# Design review of a nanobody against an Orn/Lys/Arg decarboxylase C-terminal domain-containing protein

The target was the Orn/Lys/Arg decarboxylase C-terminal domain-containing protein from Geomicrobium sp. JCM 19055.

Target sequence, possibly a single domain: MVEHDVKLCSMEASVGEIIAENIVPYPPGIPLFIAGETIDAKRLRYLLEWVDHGGKLQNEEHVRNGQVLVRK

Starting nanobody, numbered sequentially along the chain: QVQLVESGGGLVQAGGSLRLSCAASGYTGRVIYYGWFRQAPGKEREGVAAMLERYGILLYADSVKGRFTISRDKGKNTVYLQMDSLKPEDTATYYCAAATLTRGGKPTEHWGQGTQVTVSS

Here is the predicted structure of the unmutated complex.
Amino acid sequence: MVEHDVKLCSMEASVGEIIAENIVPYPPGIPLFIAGETIDAKRLRYLLEWVDHGGKLQNEEHVRNGQVLVRK
Amino acid sequence: QVQLVESGGGLVQAGGSLRLSCAASGYTGRVIYYGWFRQAPGKEREGVAAMLERYGILLYADSVKGRFTISRDKGKNTVYLQMDSLKPEDTATYYCAAATLTRGGKPTEHWGQGTQVTVSS
Repeated sequence: MVEHDVKLCSMEASVGEIIAENIVPYPPGIPLFIAGETIDAKRLRYLLEWVDHGGKLQNEEHVRNGQVLVRK
Repeated sequence: QVQLVESGGGLVQAGGSLRLSCAASGYTGRVIYYGWFRQAPGKEREGVAAMLERYGILLYADSVKGRFTISRDKGKNTVYLQMDSLKPEDTATYYCAAATLTRGGKPTEHWGQGTQVTVSS
């Protein structure tokens, strides 16, 4: 995967996109999403709830702005 | 308040199976996830499996996918880790954990005291 083939996408509009970063709530420190996976509604709703309640992630840069990195 | 008690650890030969149990009591608030973690001597504690309670999502560390299964007995408030095709590198202390959420609060973690799993070659 080439890095310039990615874009930022609003989390709420990301279902069906292919995520381009790992999303790892910690705890438990097990990836919820791994780069290359298709974003499904169930995992996205968990992520939204986790973030809404101040849950921690290993990489928060885009999620802090309500976004996820996805493949074009 | 939440108490988690692990059981089912022991010594097993490589290729064998064990089933760990975690009895939960004193529950307050909503459980966000149940998880199993492990720590081998000289290593950091790592997440092994998680059950994301409301969403029906099961997560597994890559090293255990296809070999371990997390499950829960809803009537007994007990979480299980079925460990099949065990390898010496699975040797560790295994901990049960849960994260709970009260309204307006941040997630709170609760941990058991651990149960030893030793896999001999």

Every effect reported here rests on how a structure prediction model rated the interface, so structures and outcomes alike were computed rather than measured.

## 1. p.Leu101Phe and p.Gly105Val

The CDR3 changes p.Leu101Phe and p.Gly105Val were predicted to leave binding about the same, so the starting design remained the current lead. Phe101 kept leucine's contact with target His53 and also reached target Glu49, while residue 105 only grazed His53 as either glycine or valine. The extra hydrophobic bulk brought no evident benefit.

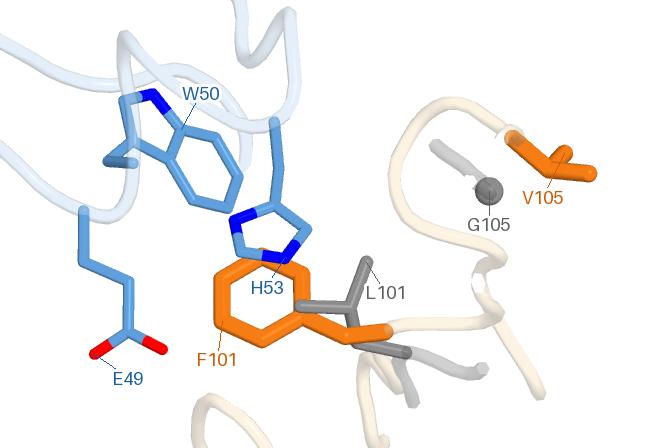
Changes p.Leu101Phe and p.Gly105Val, with old side chains in gray, new ones in orange, and target Glu49, Trp50 and His53 in blue. Dashes in these pictures mark polar contacts in a single prediction; some don't hold up in repeat predictions, and the text doesn't count them.

## 2. p.Ile32Asn

In CDR1, p.Ile32Asn had no appreciable effect on predicted binding and was not kept. Like isoleucine, asparagine lay against Tyr46 and Trp50 on the target helix. It added a hydrogen bond to Tyr46, which may only have repaid the cost of removing its amide from water.

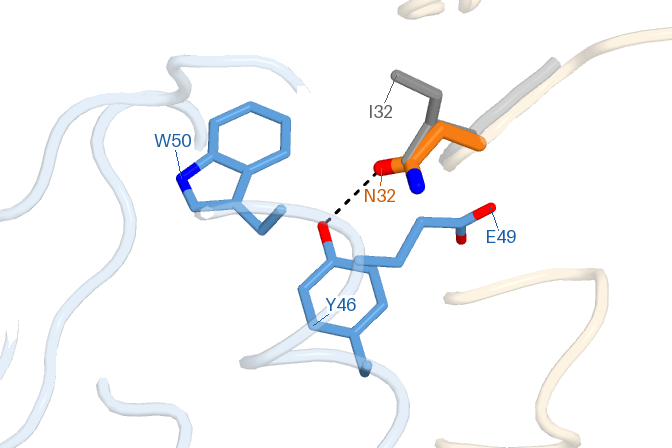
Change p.Ile32Asn beside target Tyr46, Glu49 and Trp50.

## 3. p.Leu59Thr and p.Leu101His

Together, p.Leu59Thr in CDR2 and p.Leu101His in CDR3 were predicted to impair binding severely. Leu59 had touched both Ile30 and Leu32 in a target loop, whereas the shorter threonine reached only Ile30. His101 still met target His53, but binder Pro107 no longer did, and binder Arg30 lost its salt bridge to target Glu49. Poorer hydrophobic cover of the loop was a plausible cause, though neither change was tested alone.

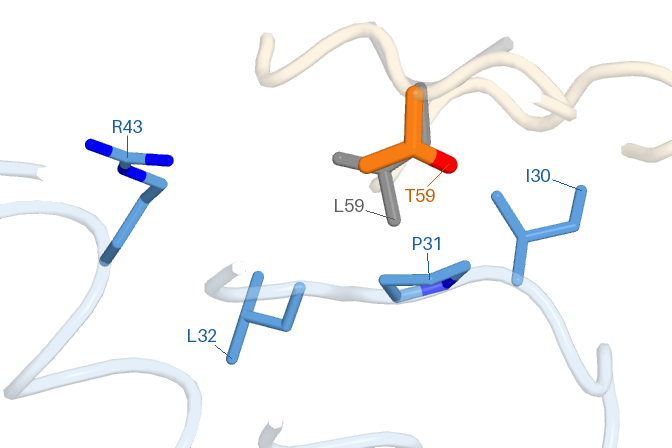
Change p.Leu59Thr with target Ile30, Pro31, Leu32 and Arg43.

## 4. p.Leu52Tyr

The CDR2 change p.Leu52Tyr was predicted to diminish binding. Tyrosine preserved leucine's contact with target Tyr46, but binder Tyr33, Ile57 and Pro107 parted from target Trp50, Lys42 and His53, respectively. Although Ile57 picked up target Leu32, the larger ring may have pushed the binder out of its fit along the helix.

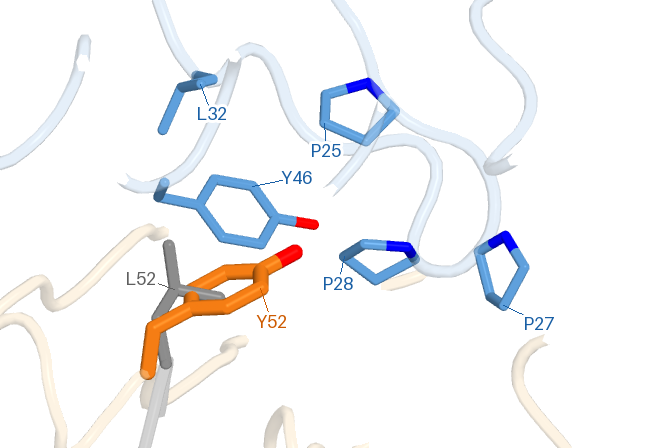
Change p.Leu52Tyr among target Pro25, Pro27, Pro28, Leu32 and Tyr46.

## 5. p.Ala50Trp and p.Tyr55Arg

A variant carrying p.Ala50Trp and p.Tyr55Arg in CDR2 was predicted to impair binding greatly. In the current lead, Ala50 rested on target Pro28, while Tyr55 lay against target Arg45 and Tyr46 and hydrogen-bonded to Glu49. The variant could not be placed reliably, so crowding by tryptophan and repulsion between the arginines remained conjectures.

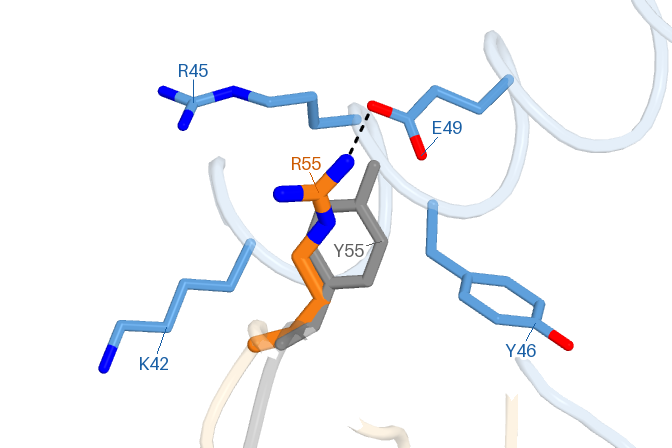
Change p.Tyr55Arg with target Lys42, Arg45, Tyr46 and Glu49.

## 6. p.Leu52Tyr and p.Pro107Thr

Pairing p.Leu52Tyr with p.Pro107Thr in CDR3 was predicted to diminish binding sharply. Leu52 had contacted target Tyr46, and Pro107 target Trp50 and His53, but the new complex was too uncertain to interpret. Since the pair fared worse than p.Leu52Tyr alone, losing the rigid proline ring probably added to the damage.

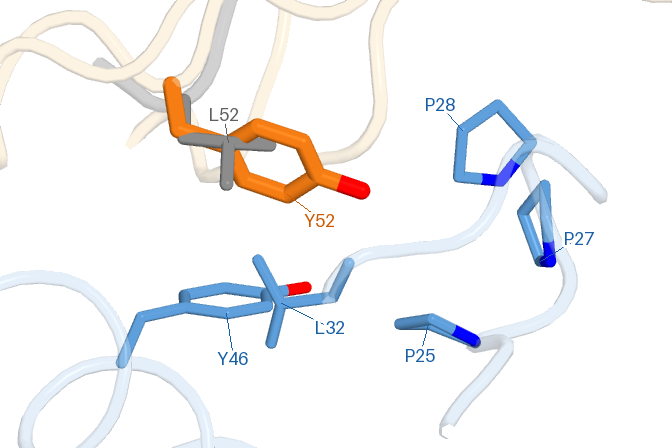
Change p.Leu52Tyr near target Pro27, Pro28, Leu32 and Tyr46.

## 7. p.Tyr55Met

On its own, p.Tyr55Met was predicted to impair binding. Methionine retained the contacts with target Arg45 and Tyr46 and gained both packing and a backbone hydrogen bond with target Lys42. The hydrogen bond to target Glu49 disappeared, however, suggesting that tyrosine's hydroxyl or ring was worth more than those gains.

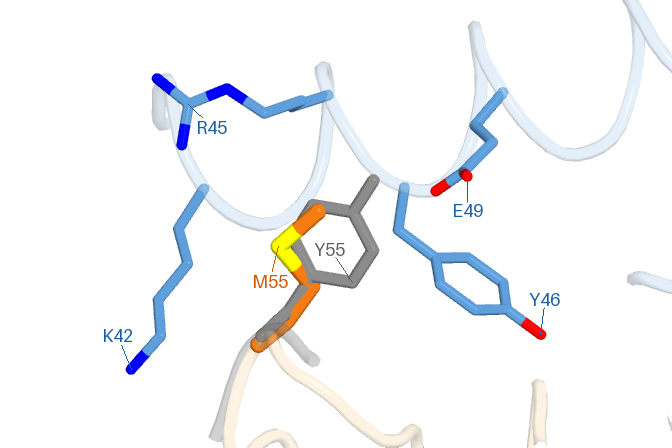
Change p.Tyr55Met alongside target Lys42, Arg45, Tyr46 and Glu49.

## 8. p.Glu109Met

The CDR3 change p.Glu109Met was predicted to boost binding, and this variant became the current lead. Both side chains touched target Pro27, but uncharged methionine probably suited that nonpolar ring better than a carboxylate did.

Binder Tyr33 exchanged its packing against Pro27 for a hydrogen bond to that residue's backbone, and binder Gly47 formed a backbone-to-backbone hydrogen bond with target Pro28. The gain came despite binder Arg30 losing its salt bridge and binder Ala50 leaving Pro28.

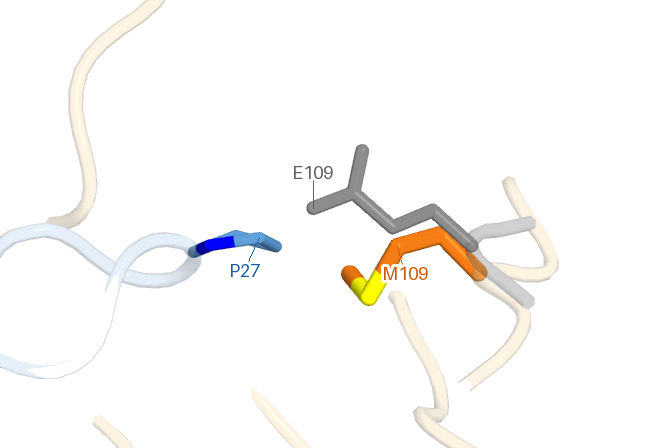
Change p.Glu109Met next to target Pro27.

## 9. p.Leu59Tyr and p.Thr102Gln

Made on the new lead, p.Leu59Tyr and p.Thr102Gln were predicted to diminish binding greatly. Leu59 had covered target Ile30 and Leu32, while Thr102 in CDR3 had only brushed target His53. That made the bulkier residue at 59 the likelier cause, but no dependable arrangement of the complex emerged to support this.

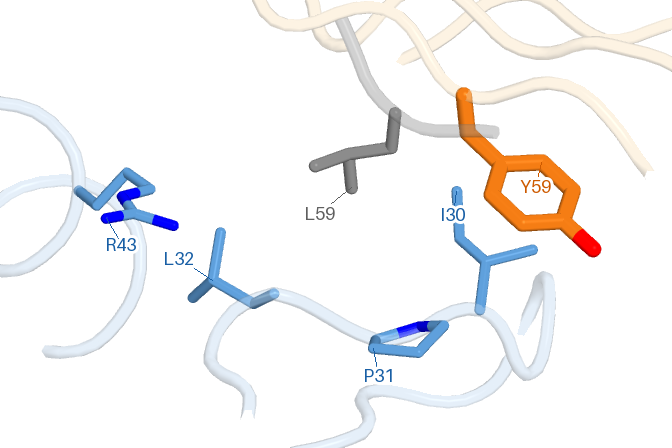
Change p.Leu59Tyr with target Ile30, Pro31, Leu32 and Arg43.

## 10. p.Ile32Tyr and p.Pro107Met

The combination of p.Ile32Tyr and p.Pro107Met was predicted to impair binding. In the current lead, binder Ile32 touched target Tyr46 and Glu49; tyrosine instead met target His53 and hydrogen-bonded to it. Met107 kept proline's contact with target Trp50 but not with target Gly55. Either larger side chain could have disturbed the fit.

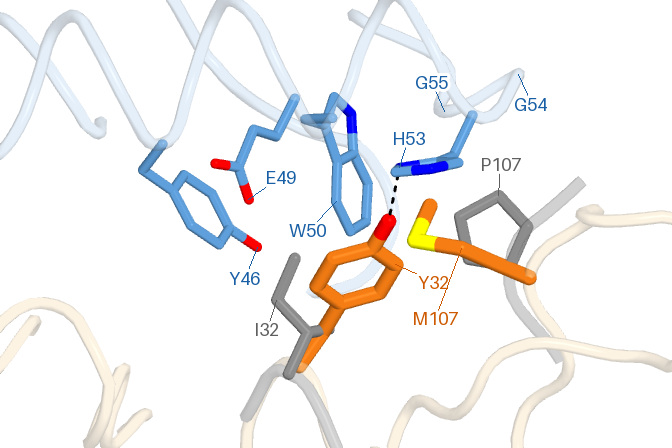
Changes p.Ile32Tyr and p.Pro107Met with target Tyr46, Glu49, Trp50, His53 and Gly55.

## 11. p.Leu59Glu

The single change p.Leu59Glu was predicted to impair binding severely. Glutamate held on to target Leu32 but lost target Ile30, and the hydrogen bonds from binder Tyr33 and Gly47 to the target loop vanished. Binder Lys106 also came near the like-charged target Lys56. This variant isolated the importance of position 59, where a charge apparently suited the hydrophobic patch poorly.

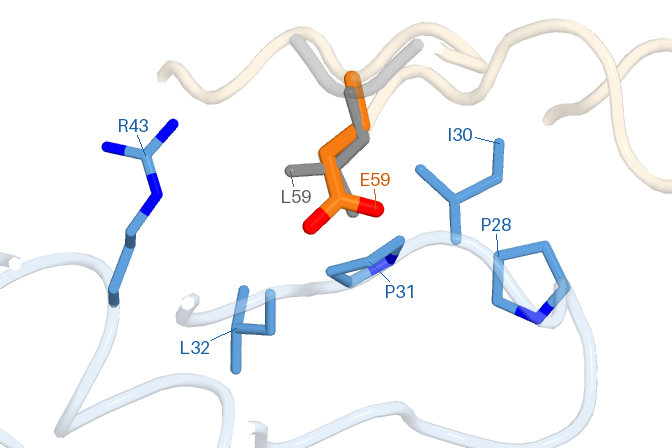
Change p.Leu59Glu near target Pro28, Ile30, Pro31, Leu32 and Arg43.

## 12. p.Leu101Asp and p.Pro107Glu

Two acidic changes in CDR3, p.Leu101Asp and p.Pro107Glu, were predicted to diminish binding sharply. Leu101 had touched target Glu49 and His53, whereas aspartate found no lasting partner, perhaps because Glu49 repelled it. Glu107 lay against target Pro27 and Trp50 instead of Trp50 and Gly55, bringing charge to a largely nonpolar surface. Binder Tyr33 also lost its hydrogen bond and its contact with Trp50.

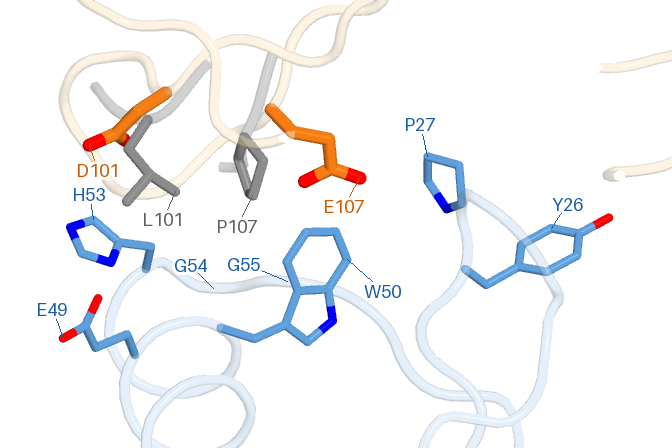
Changes p.Leu101Asp and p.Pro107Glu with target Pro27, Glu49, Trp50, His53 and Gly55.

## 13. p.Ile32Lys and p.Tyr33Trp

In CDR1, p.Ile32Lys with p.Tyr33Trp was predicted to impair binding greatly. Lys32 kept isoleucine's contacts, reached target Trp50 and formed a salt bridge with target Glu49. Trp33 touched target Pro27 and Pro28 but lacked tyrosine's Trp50 contact and its hydrogen bond to the Pro27 backbone. Binder Gly47 lost its bond to the loop too. These losses may have outweighed the new salt bridge.

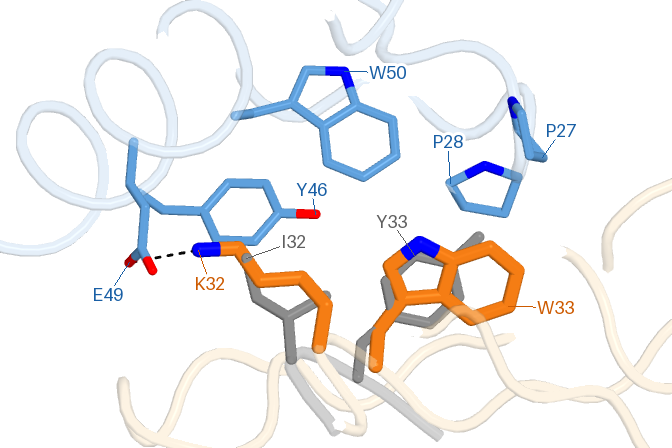
Changes p.Ile32Lys and p.Tyr33Trp among target Pro27, Pro28, Tyr46, Glu49 and Trp50.

## 14. p.Gly56Asp and p.Ala99Asn

Together, p.Gly56Asp in CDR2 and p.Ala99Asn in CDR3 were predicted to improve binding, and both joined Met109 in the current lead. Neither original residue had engaged the target consistently. Asp56 now made a backbone hydrogen bond with target Lys42, Asn99 leaned on target Trp50, and binder Arg30 regained its salt bridge, though binder Leu101 left target Glu49. Recruiting unused positions probably helped, but their contributions could not be separated.

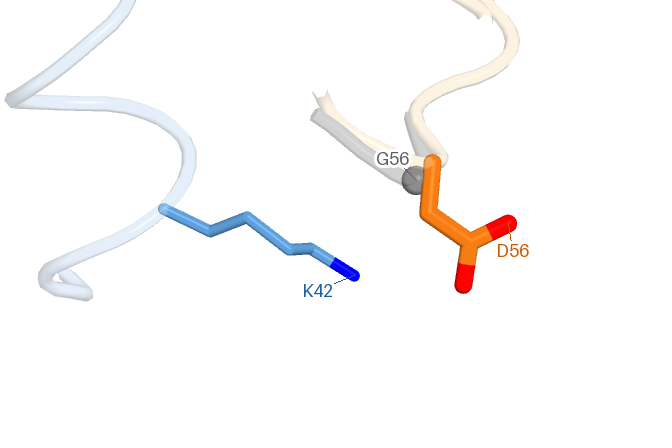
Change p.Gly56Asp beside target Lys42.

## 15. p.Gly29Asp and p.Leu52Ile

Adding p.Gly29Asp in CDR1 and p.Leu52Ile in CDR2 was predicted to boost binding, so both were carried forward. Residue 29 had no persistent target contact before or after, and Ile52 met target Tyr46 as leucine had. Binder Ile57 newly reached Tyr46, hinting at a snugger fit, but the contacts did not clearly explain the gain.

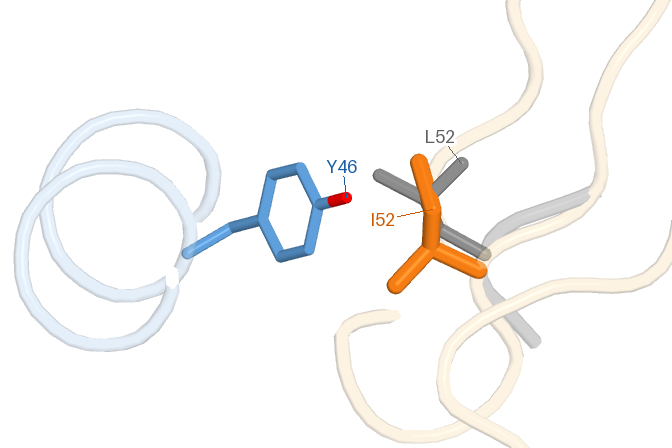
Change p.Leu52Ile next to target Tyr46.

## 16. p.Ile32Val

Predicted binding was essentially unchanged by p.Ile32Val, and the current lead stood. Valine touched target Tyr46 and Trp50 just as isoleucine did, suggesting that the extra carbon contributed little.

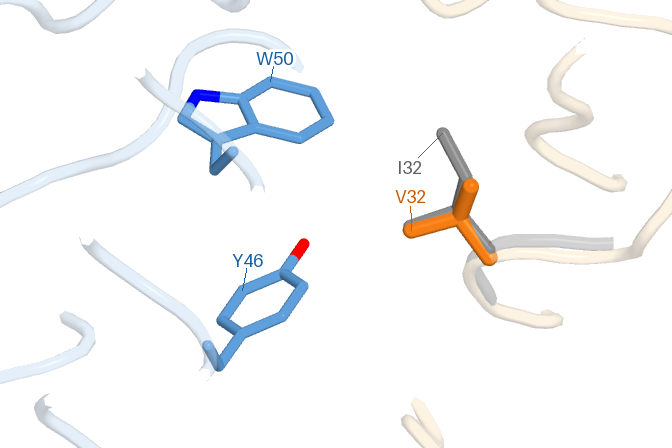
Change p.Ile32Val with target Tyr46 and Trp50.

## The final design and what the target favors

Variant 15 was the best overall. Its changes, p.Gly29Asp, p.Leu52Ile, p.Gly56Asp, p.Ala99Asn and p.Glu109Met, were together predicted to improve binding greatly over the start, and its interface was modelled with confidence.

Final sequence: QVQLVESGGGLVQAGGSLRLSCAASGYTDRVIYYGWFRQAPGKEREGVAAMIERYDILLYADSVKGRFTISRDKGKNTVYLQMDSLKPEDTATYYCAANTLTRGGKPTMHWGQGTQVTVSS

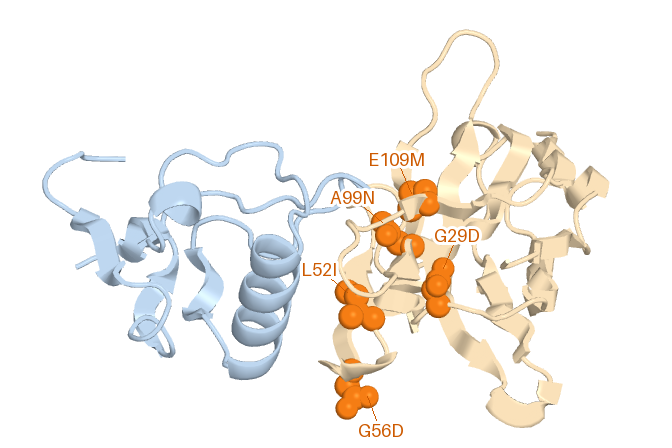
The final complex, with the target in pale blue, the binder in pale orange and side chains that differ from the start as orange spheres.

The predictions favored a binder that covered both the target's proline-rich loop and its helix. On the loop, they favored nonpolar side chains, with Leu59 against target Ile30 and Leu32 and Met109 against Pro27; the unvaried framework Phe37 covered Pro28. Binder Tyr33 linked the two surfaces, hydrogen-bonding to the loop backbone while touching target Trp50.

Along the helix, the favored design put aliphatic Ile52 and Ile57 against target Tyr46, and Asn99 and compact Pro107 against Trp50. Target Glu49 received a hydrogen bond from binder Tyr55 and salt bridges from binder Arg30 and Arg54, while binder Asp56 reached target Lys42. Binder position 32 tolerated isoleucine, valine or asparagine, and position 101 accepted leucine or phenylalanine against target His53.

The predictions argued most directly against glutamate at binder position 59, tyrosine at 52 and methionine at 55. Paired changes also cast doubt on threonine or tyrosine at 59, larger residues at 32, 33 and 50, polar residues at 101 and replacing Pro107. Overall, they favored preserving the hydrophobic fit and adding polar contacts from previously unused positions.